Q: The target is a CdiI immunity protein domain-containing protein from Alicyclobacillus cellulosilyticus: MRSHLQYGEVINLIMENLNHLKDFLVGYWHMDVESTESGLKDVFKEMDKDAIQKMVLLIDRFLGSTDIDEDKIKFIEYCTDVYYPDMEPIQWLKHIREKLYDYVVRH

The starting design is a 93-residue minibinder: SATDELLRRKRYFEQMGEPSEEGIRRMRESLERFADKYIEDPEDRAAFEELVDEVEEEMREGLREGPEAYEKAFKKAWRKLFRRVGKIEIKDV

Co-folded model of the target and the binder:
């Protein structure tokens, strides 16, 4: 069952992980979002800690991937459409990740 | 993905949508077709329908108030739509 679709399934799993990160970034920071912190406030109100912890892991996997920075930047910009902070996109996502991590650890 | 398809529809109505009752109706119809195709869970589908009703009314209110209010209502509506679809796609919450 798995053997003949292994290559295609691995690519699909990688894309599925990016889709979850995409869903998160689009959901909270796409379009006219007033600030990074406004999006974070909504995340903390709407997502439980287990879901936030899973998102931290997805962000770490994305940031730690072997993709070149230009491709990572394009992905973040595609998701957010409007970019508010005075940070380049990768730095911004690291900032988001740290805020999510701090929230999870606080309790 | 459902999020990519929703983005494509947002871009279409952002560029081509008319600020009118007819334009709002066309947008609703597109969202109904989207939901029928991409939202399988009946409870999620029903909740999405309620959201569509809400954003349609908000856009109609914005339409009555003028172009600036309509643009704000459009952005708010689509932000809510993206938020809902993102939550449906993010399982194990």
């Amino acid at each position: 069952m798995r053997s003949h679709l292994q290559y295609g399934e691995v690519i699909n799993l990688i894309m599925e992980n990016l889709n979850h990160l995409k869903d998160f970034l689009v959901g909270y920071w796409h379009m006219d979002v007033e600030s990074t912190e406004s999006g974070l406030k909504d995340v903390f109100k709407e997502m439980d800690k287990d879901a936030i912890q899973k998102m931290v892991l997805l962000i770490d996997r994305f940031l730690g991937s072997t993709d070149i920075d230009e491709d990572k930047i394009k992905f973040i910009e595609y998701c957010t459409d409007v970019y508010y902070p005075d940070m380049e996109p990768i730095q911004w996502l690291k900032h988001i990740r740290e805020k999510l991590y701090d929230y999870v650890v606080r309790h | 993905s459902a999020t990519d398809e929703l983005l494509r529809r947002k871009r279409y109505f952002e560029q081509m949508g008319e600020p009118s009752e007819e334009g709002i109706r066309r947008m609703r119809e597109s969202l109904e077709r989207f939901a029928d195709k991409y939202i399988e869970d009946p409870e999620d589908r029903a909740a999405f329908e309620e959201l569509v009703d809400e954003v349609e009314e908000e856009m109609r209110e914005g339409l009555r108030e003028g172009p600036e209010a309509y643009e704000k209502a459009f952005k708010k509506a689509w932000r809510k739509l993206f938020r809902r679809v993102g939550k449906i796609e993010i399982k194990d919450v």

How does it sit?

A: Its first and fourth helices form the interface. Binder Leu7 and Phe82 cover target Val26 and His30, while binder Asp4, Lys10, Arg83 and Lys87 form salt bridges. All structures and binding effects here are computed, not measured.

Q: Each trial mutates the best binder so far, the reference. Glu89 lies against the like-charged target Asp23, and Ile90 against target Asp23 and Phe24. What is the effect of Glu89 to Tyr with Ile90 to Ser?

A: Neutral: predicted binding is about the same. Both new residues graze target His20, and Tyr89 also brushes target Asp23. Relief of charge repulsion may offset the lost packing.

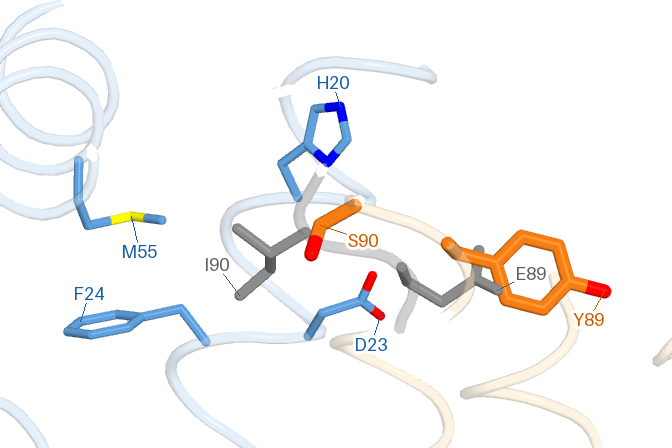
Glu89 to Tyr and Ile90 to Ser, with old side chains gray, new ones orange, and target His20, Asp23, Phe24 and Met55 blue. Only one of the repeated predictions is pictured each time, with dashes for its possible hydrogen bonds; the discussion ignores those that don't recur across predictions.

Q: Leu7 touches target Val26, His30 and Tyr78; Val93 has no steady partner. Do we lose predicted affinity with Leu7 to Lys and Val93 to Ser?

A: Yes, modelled affinity falls. No reliable pose emerges, perhaps because lysine brings charge into a largely nonpolar contact.

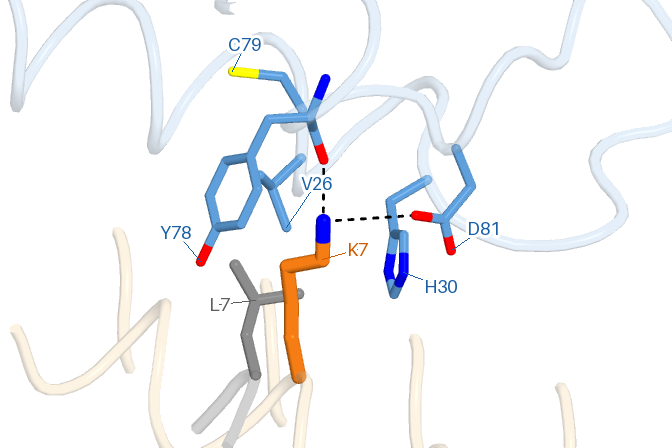
Leu7 to Lys, near target Val26, His30 and Tyr78.

Q: Arg79 rests on target Val33, and Glu89 on target Asp23. How does Arg79 to Glu with Glu89 to Asp rank?

A: The reference is predicted to bind more strongly. The variant's placement is uncertain; extra negative charge may suit this acidic surface poorly.

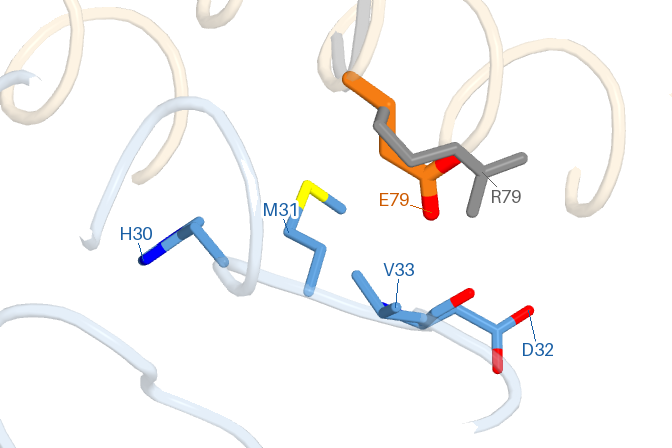
Arg79 to Glu, overlaid on the reference pose, near target Asp32 and Val33.

Q: Asp4 forms a salt bridge with target Lys22 and a hydrogen bond with target Tyr78; Asp92 has no stable contact. Does Asp4 to His with Asp92 to Gln help?

A: No, predicted binding is worse, with no dependable pose. Histidine, being mostly neutral, probably cannot replace the salt bridge.

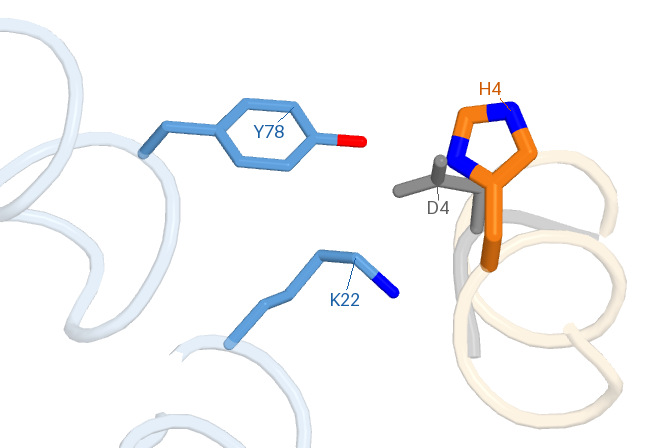
Asp4 to His, beside target Lys22 and Tyr78.

Q: Glu14 grazes target Met31. Arg83 hydrogen-bonds to the target's Gly27 backbone, lies on its Tyr28 and pairs with its Asp42 and Glu46. How would you characterise Glu14 to Asp with Arg83 to Met?

A: Unfavourable: computed binding suffers. The pose is unresolved, but losing arginine's two salt bridges is a plausible cause.

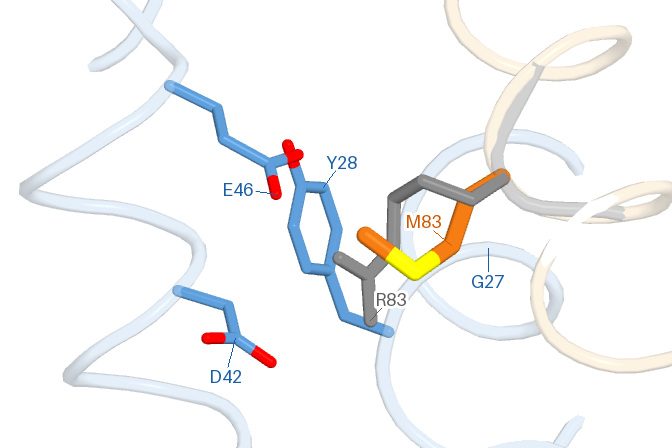
Arg83 to Met, overlaid on the reference pose, near target Tyr28, Asp42 and Glu46.

Q: Asp4 pairs with target Lys22, and Phe82 covers target Val26 and His30. Does Asp4 to Glu with Phe82 to Tyr cost predicted affinity?

A: Yes, it is expected to fall, and no clear pose appears. Either the longer acid or the added hydroxyl could disturb the fit.

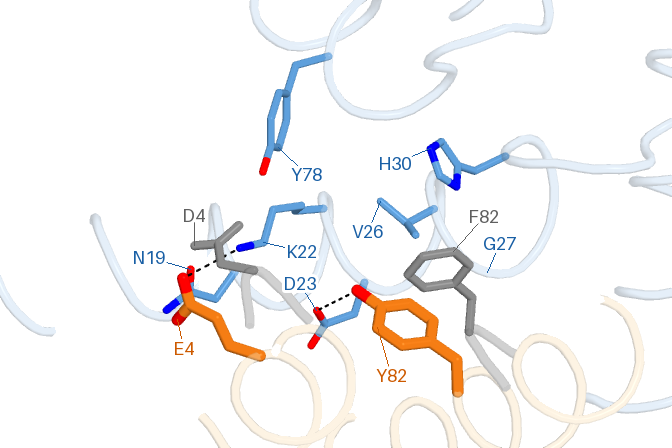
Phe82 to Tyr and Asp4 to Glu, with target Lys22, Val26, His30 and Tyr78.

Q: Ile90 contacts target Asp23 and Phe24. How does Ile90 to Leu rank against the reference?

A: The variant is predicted to bind far more strongly and becomes the reference. Leu90 keeps both partners and adds target His20. Branching farther from the backbone probably improves the fit and suits the helix.

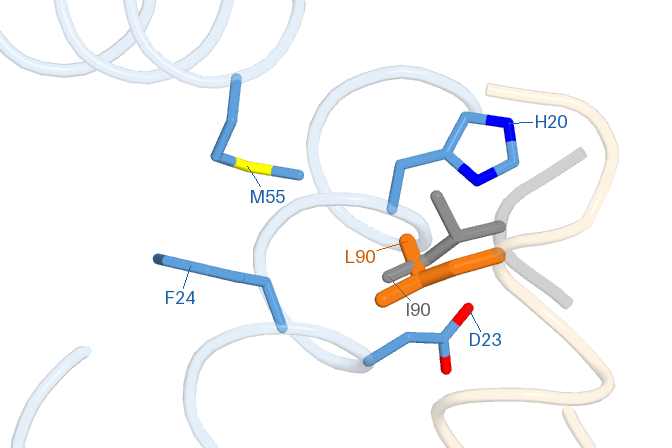
Ile90 to Leu, among target His20, Asp23 and Phe24.

Q: Thr3 touches the target's Lys22 and Val26 and hydrogen-bonds to its Asp23. Val93 now meets target His20 and Lys54. Does Thr3 to Met with Val93 to Leu help?

A: Yes, predicted binding rises greatly, and both carry forward. Met3 trades the hydrogen bond for packing. Leu93 adds target Ala51 and Met55, plus a backbone hydrogen bond with target Lys54. Longer nonpolar side chains likely bury more surface, though neither mutation is tested alone.

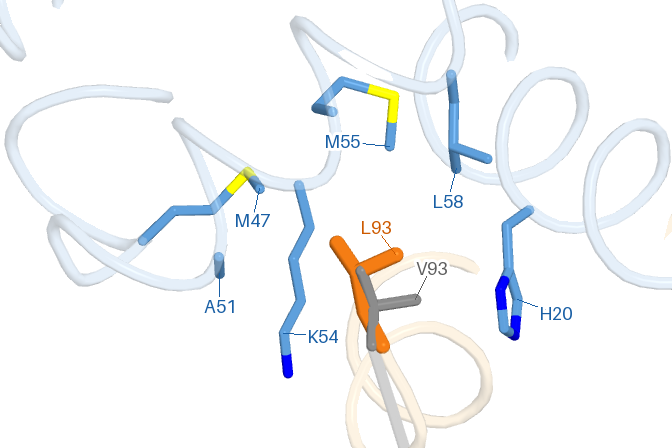
Val93 to Leu, among target His20, Ala51, Lys54 and Met55.

Q: Lys75 leans on target Met31. What is the effect of Lys75 to Arg?

A: Neutral: modelled binding is essentially unaltered, so the reference stays. Arg75 keeps that contact, and binder Arg79 picks up target Asp32. Either long, positive side chain seems to serve.

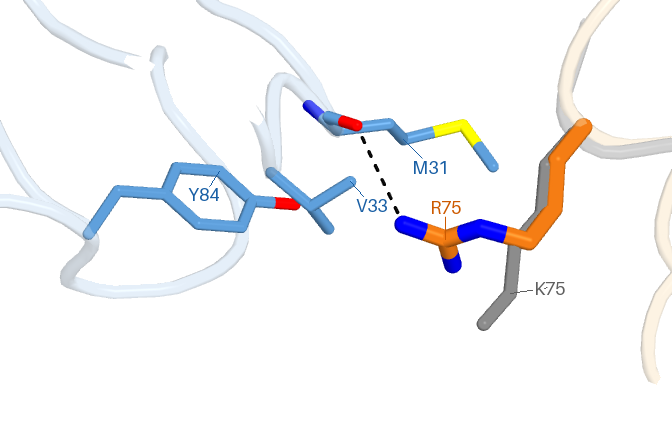
Lys75 to Arg, near target Met31 and Val33.

Q: Leu7 sits against target Val26, His30 and Tyr78. If we make Leu7 to Phe, do we lose predicted affinity?

A: Yes, computed affinity falls sharply. Phe7 loses target Val26, and binder Lys10 stops packing against target His30, although binder Arg79 gains contacts. The ring is probably too bulky here.

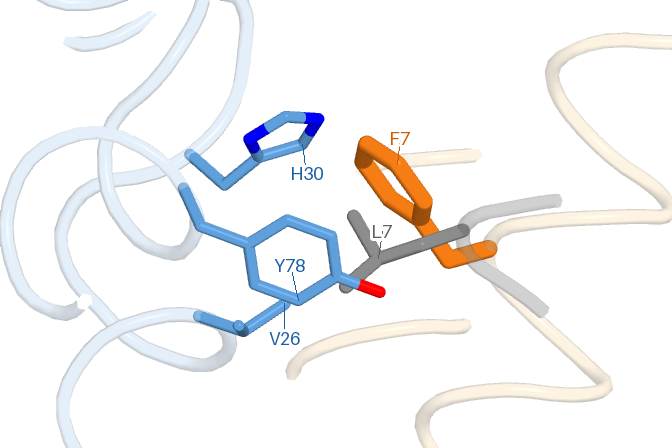
Leu7 to Phe, among target Val26, His30 and Tyr78.

Q: Met3 contacts target Lys22, Asp23 and Val26; Arg11 brushes target Tyr78. Where does Met3 to Tyr with Arg11 to Phe rank?

A: The reference is predicted to bind far more strongly. The variant cannot be placed reliably; a rigid ring may not fit where flexible methionine does.

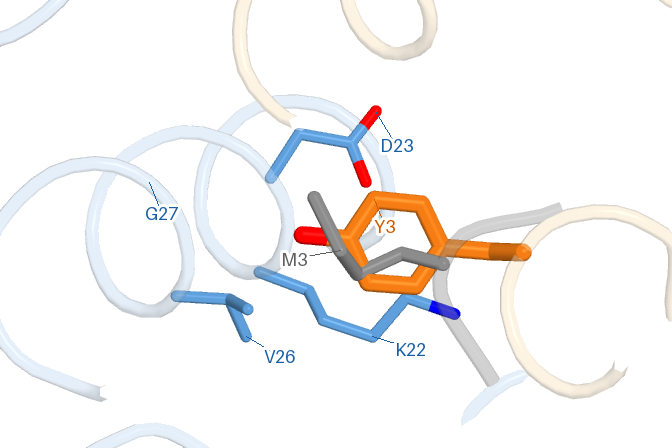
Met3 to Tyr, beside target Lys22, Asp23 and Val26.

Q: Leu7 and Phe82 share target Val26 and His30. Is Leu7 to Phe with Phe82 to Trp an improvement?

A: No, modelled binding is much worse. The pose shifts, Phe7 has no steady contact, and binder Met3 and Asp4 lose packing. Trp82 touches target Val26 and Met31 and hydrogen-bonds to the target's Asp23 backbone. Crowding is likely, but Phe7 alone already does badly.

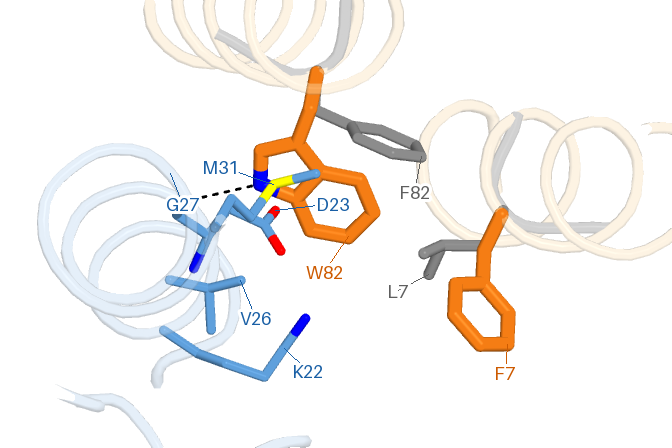
Phe82 to Trp and Leu7 to Phe, with the reference overlaid on the variant's pose, near target Asp23, Val26 and Met31.

Q: How would you characterise Phe82 to Asp, replacing the ring over target Val26 and His30?

A: Very unfavourable: predicted binding suffers heavily, with no trustworthy pose. A short acid presumably gives up nonpolar packing and is costly to bury.

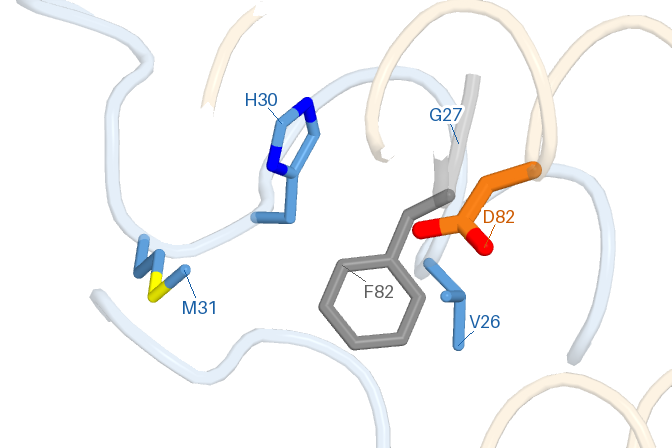
Phe82 to Asp, near target Val26 and His30.

Q: Met16, in a loop, has no steady partner, and Gly86 just reaches target Asp23. Do we lose predicted affinity with Met16 to Ser and Gly86 to Ala?

A: No, a gain is predicted, and both join the reference. Ala86 settles against target Asp23, and binder Arg11 hydrogen-bonds to the target's Tyr78 backbone. Alanine may fill a small gap and steady the helix, though Ser16 could contribute.

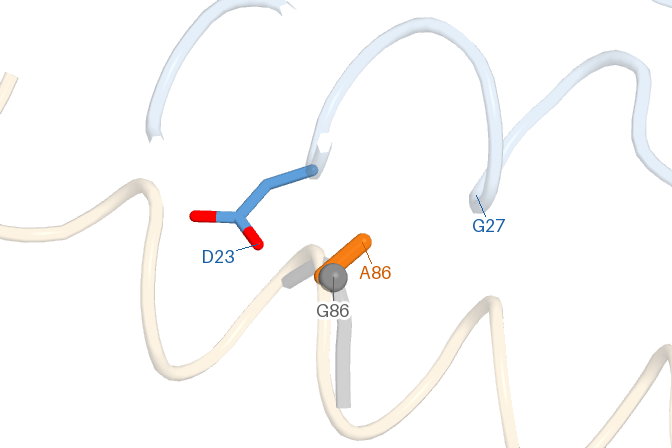
Gly86 to Ala, beside target Asp23 and Gly27.

Q: Arg83 bridges target Asp42 and Glu46, and Ala86 touches target Asp23. How does Arg83 to Leu with Ala86 to Ile rank?

A: The reference is expected to bind far more strongly. The pose shifts: Leu83 adds target Val43 and Met47 but forms no salt bridges, Ile86 meets target Phe24, and the binder's first helix loses contacts. Nonpolar bulk seems a poor substitute for charge pairing.

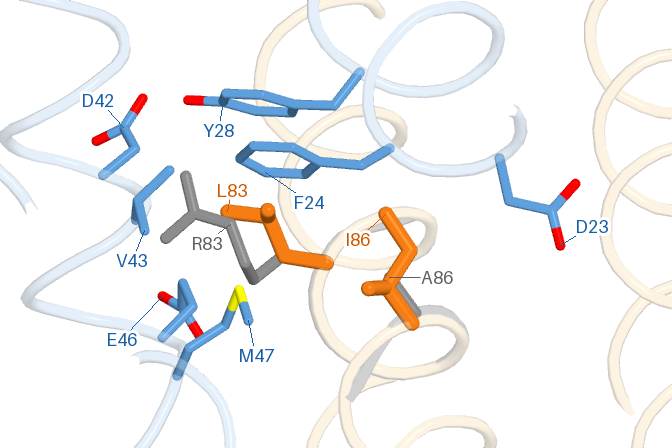
Arg83 to Leu and Ala86 to Ile, with the reference overlaid on the variant's pose, near target Phe24, Asp42 and Glu46.

Q: Ser1 skims target Asn19 and Lys22. Does Ser1 to Gln help?

A: No, predicted binding stays about the same, and Ser1 remains. Gln1 finds no lasting contact, suggesting this terminus contributes little.

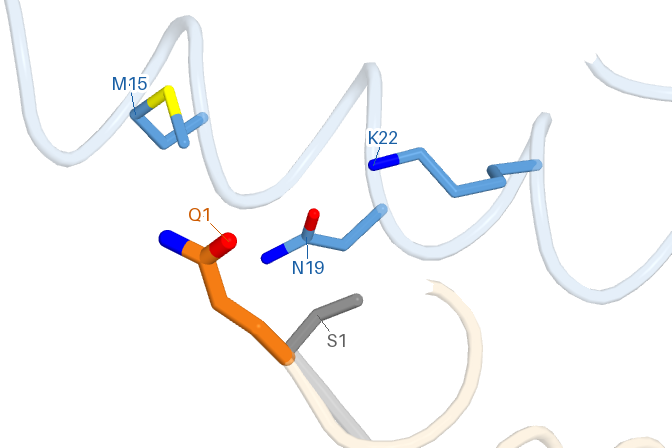
Ser1 to Gln, near target Asn19 and Lys22.

Q: Arg79 now pairs with target Asp32, while Ala86 rests on target Asp23. What is the effect of Arg79 to Ile with Ala86 to Val?

A: Unfavourable: computed binding suffers greatly. Ile79 touches target Asp32 without the salt bridge, Val86 adds target Gly27 and Tyr28, and binder Leu7 loses target Val26 and Tyr78. Lost charge pairing, wedging by valine, or both could be responsible.

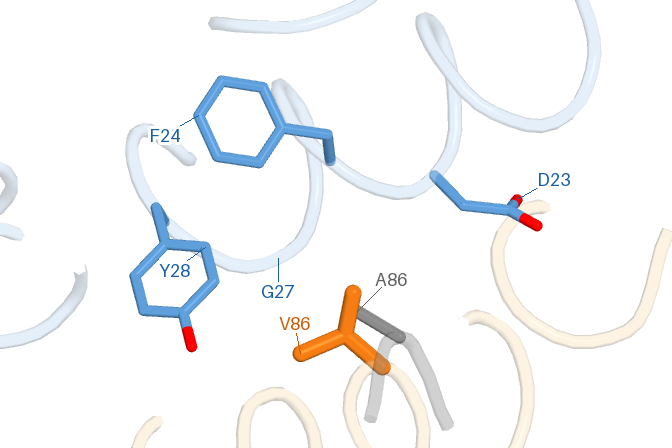
Ala86 to Val, among target Asp23, Gly27 and Tyr28.

Q: Met3 lies on target Lys22, Asp23 and Val26, and Leu93 on target His20, Ala51, Lys54 and Met55. Does Met3 to Tyr with Leu93 to Glu cost predicted affinity?

A: Yes, modelled affinity drops steeply, leaving the pose uncertain. Tyrosine may crowd its site, and glutamate may sacrifice nonpolar packing.

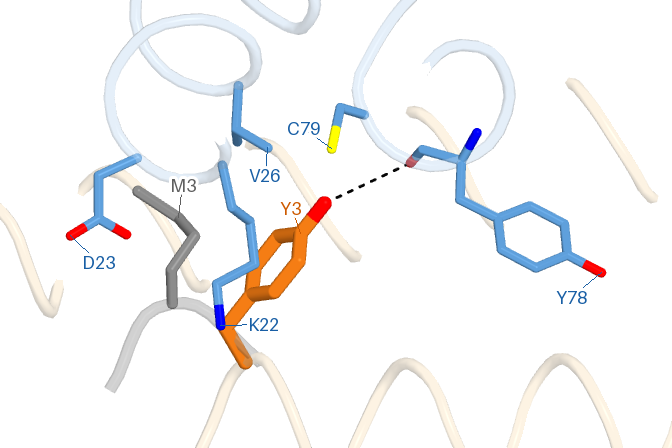
Met3 to Tyr, near target Lys22, Val26 and Tyr78.

Q: Arg83 pairs with target Asp42 and Glu46; Asp92 grazes target His20. Where does Arg83 to Ile with Asp92 to Tyr rank?

A: The reference is predicted to bind more strongly. Ile83 touches both acids without salt bridges, and Tyr92 has no steady partner. Binder Arg79 pairs with target Asp42 instead, apparently without making up the loss.

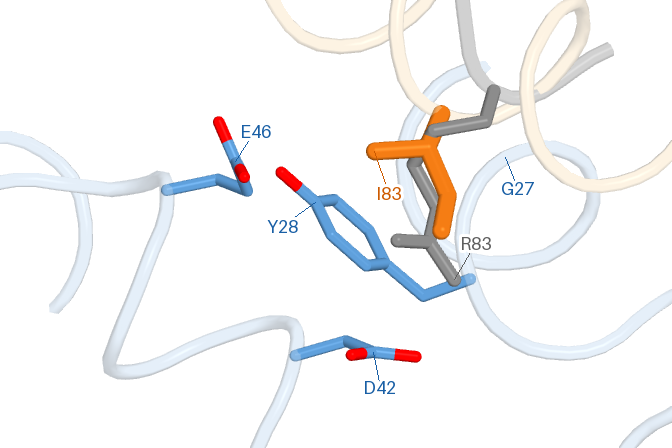
Arg83 to Ile, beside target Tyr28, Asp42 and Glu46.

Q: Which design comes out best?

A: The one combining Thr3 to Met, Met16 to Ser, Gly86 to Ala, Ile90 to Leu and Val93 to Leu. Its interface is confidently modelled, and its predicted binding far exceeds the starting design's: SAMDELLRRKRYFEQSGEPSEEGIRRMRESLERFADKYIEDPEDRAAFEELVDEVEEEMREGLREGPEAYEKAFKKAWRKLFRRVAKIELKDL

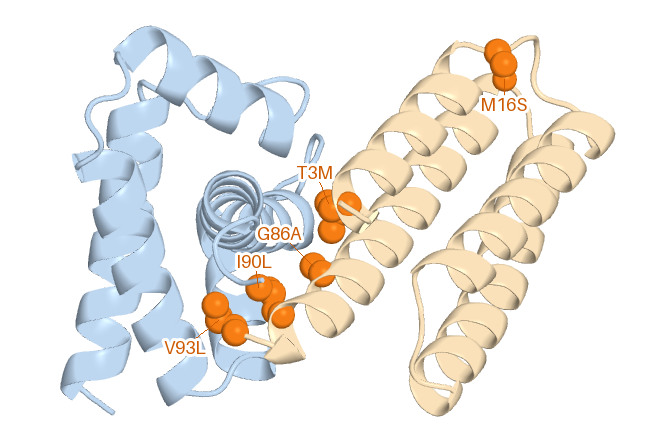
The final complex, with the target pale blue, the binder pale orange and the mutated side chains as orange spheres.

Q: What does this target want from a binder?

A: The predictions favour closely fitted nonpolar side chains flanked by complementary charges. Binder Leu7 and Phe82 cover target Val26 and His30, while binder Leu90 and Leu93 extend the packing across target His20, Phe24 and Met55. Flexible Met3 and small Ala86 appear to suit the binder's contact with target Asp23. Binder Asp4 meets target Lys22, and binder Lys10, Lys75, Arg79, Arg83 and Lys87 meet the target's acids.

The predictions argue most directly against phenylalanine at binder position 7 and aspartate at 82. With less certainty, because the mutations come in pairs, they also discourage lysine at 7, tyrosine at 3, valine or isoleucine at 86, glutamate at 93, and replacing binder Asp4, Arg79 or Arg83.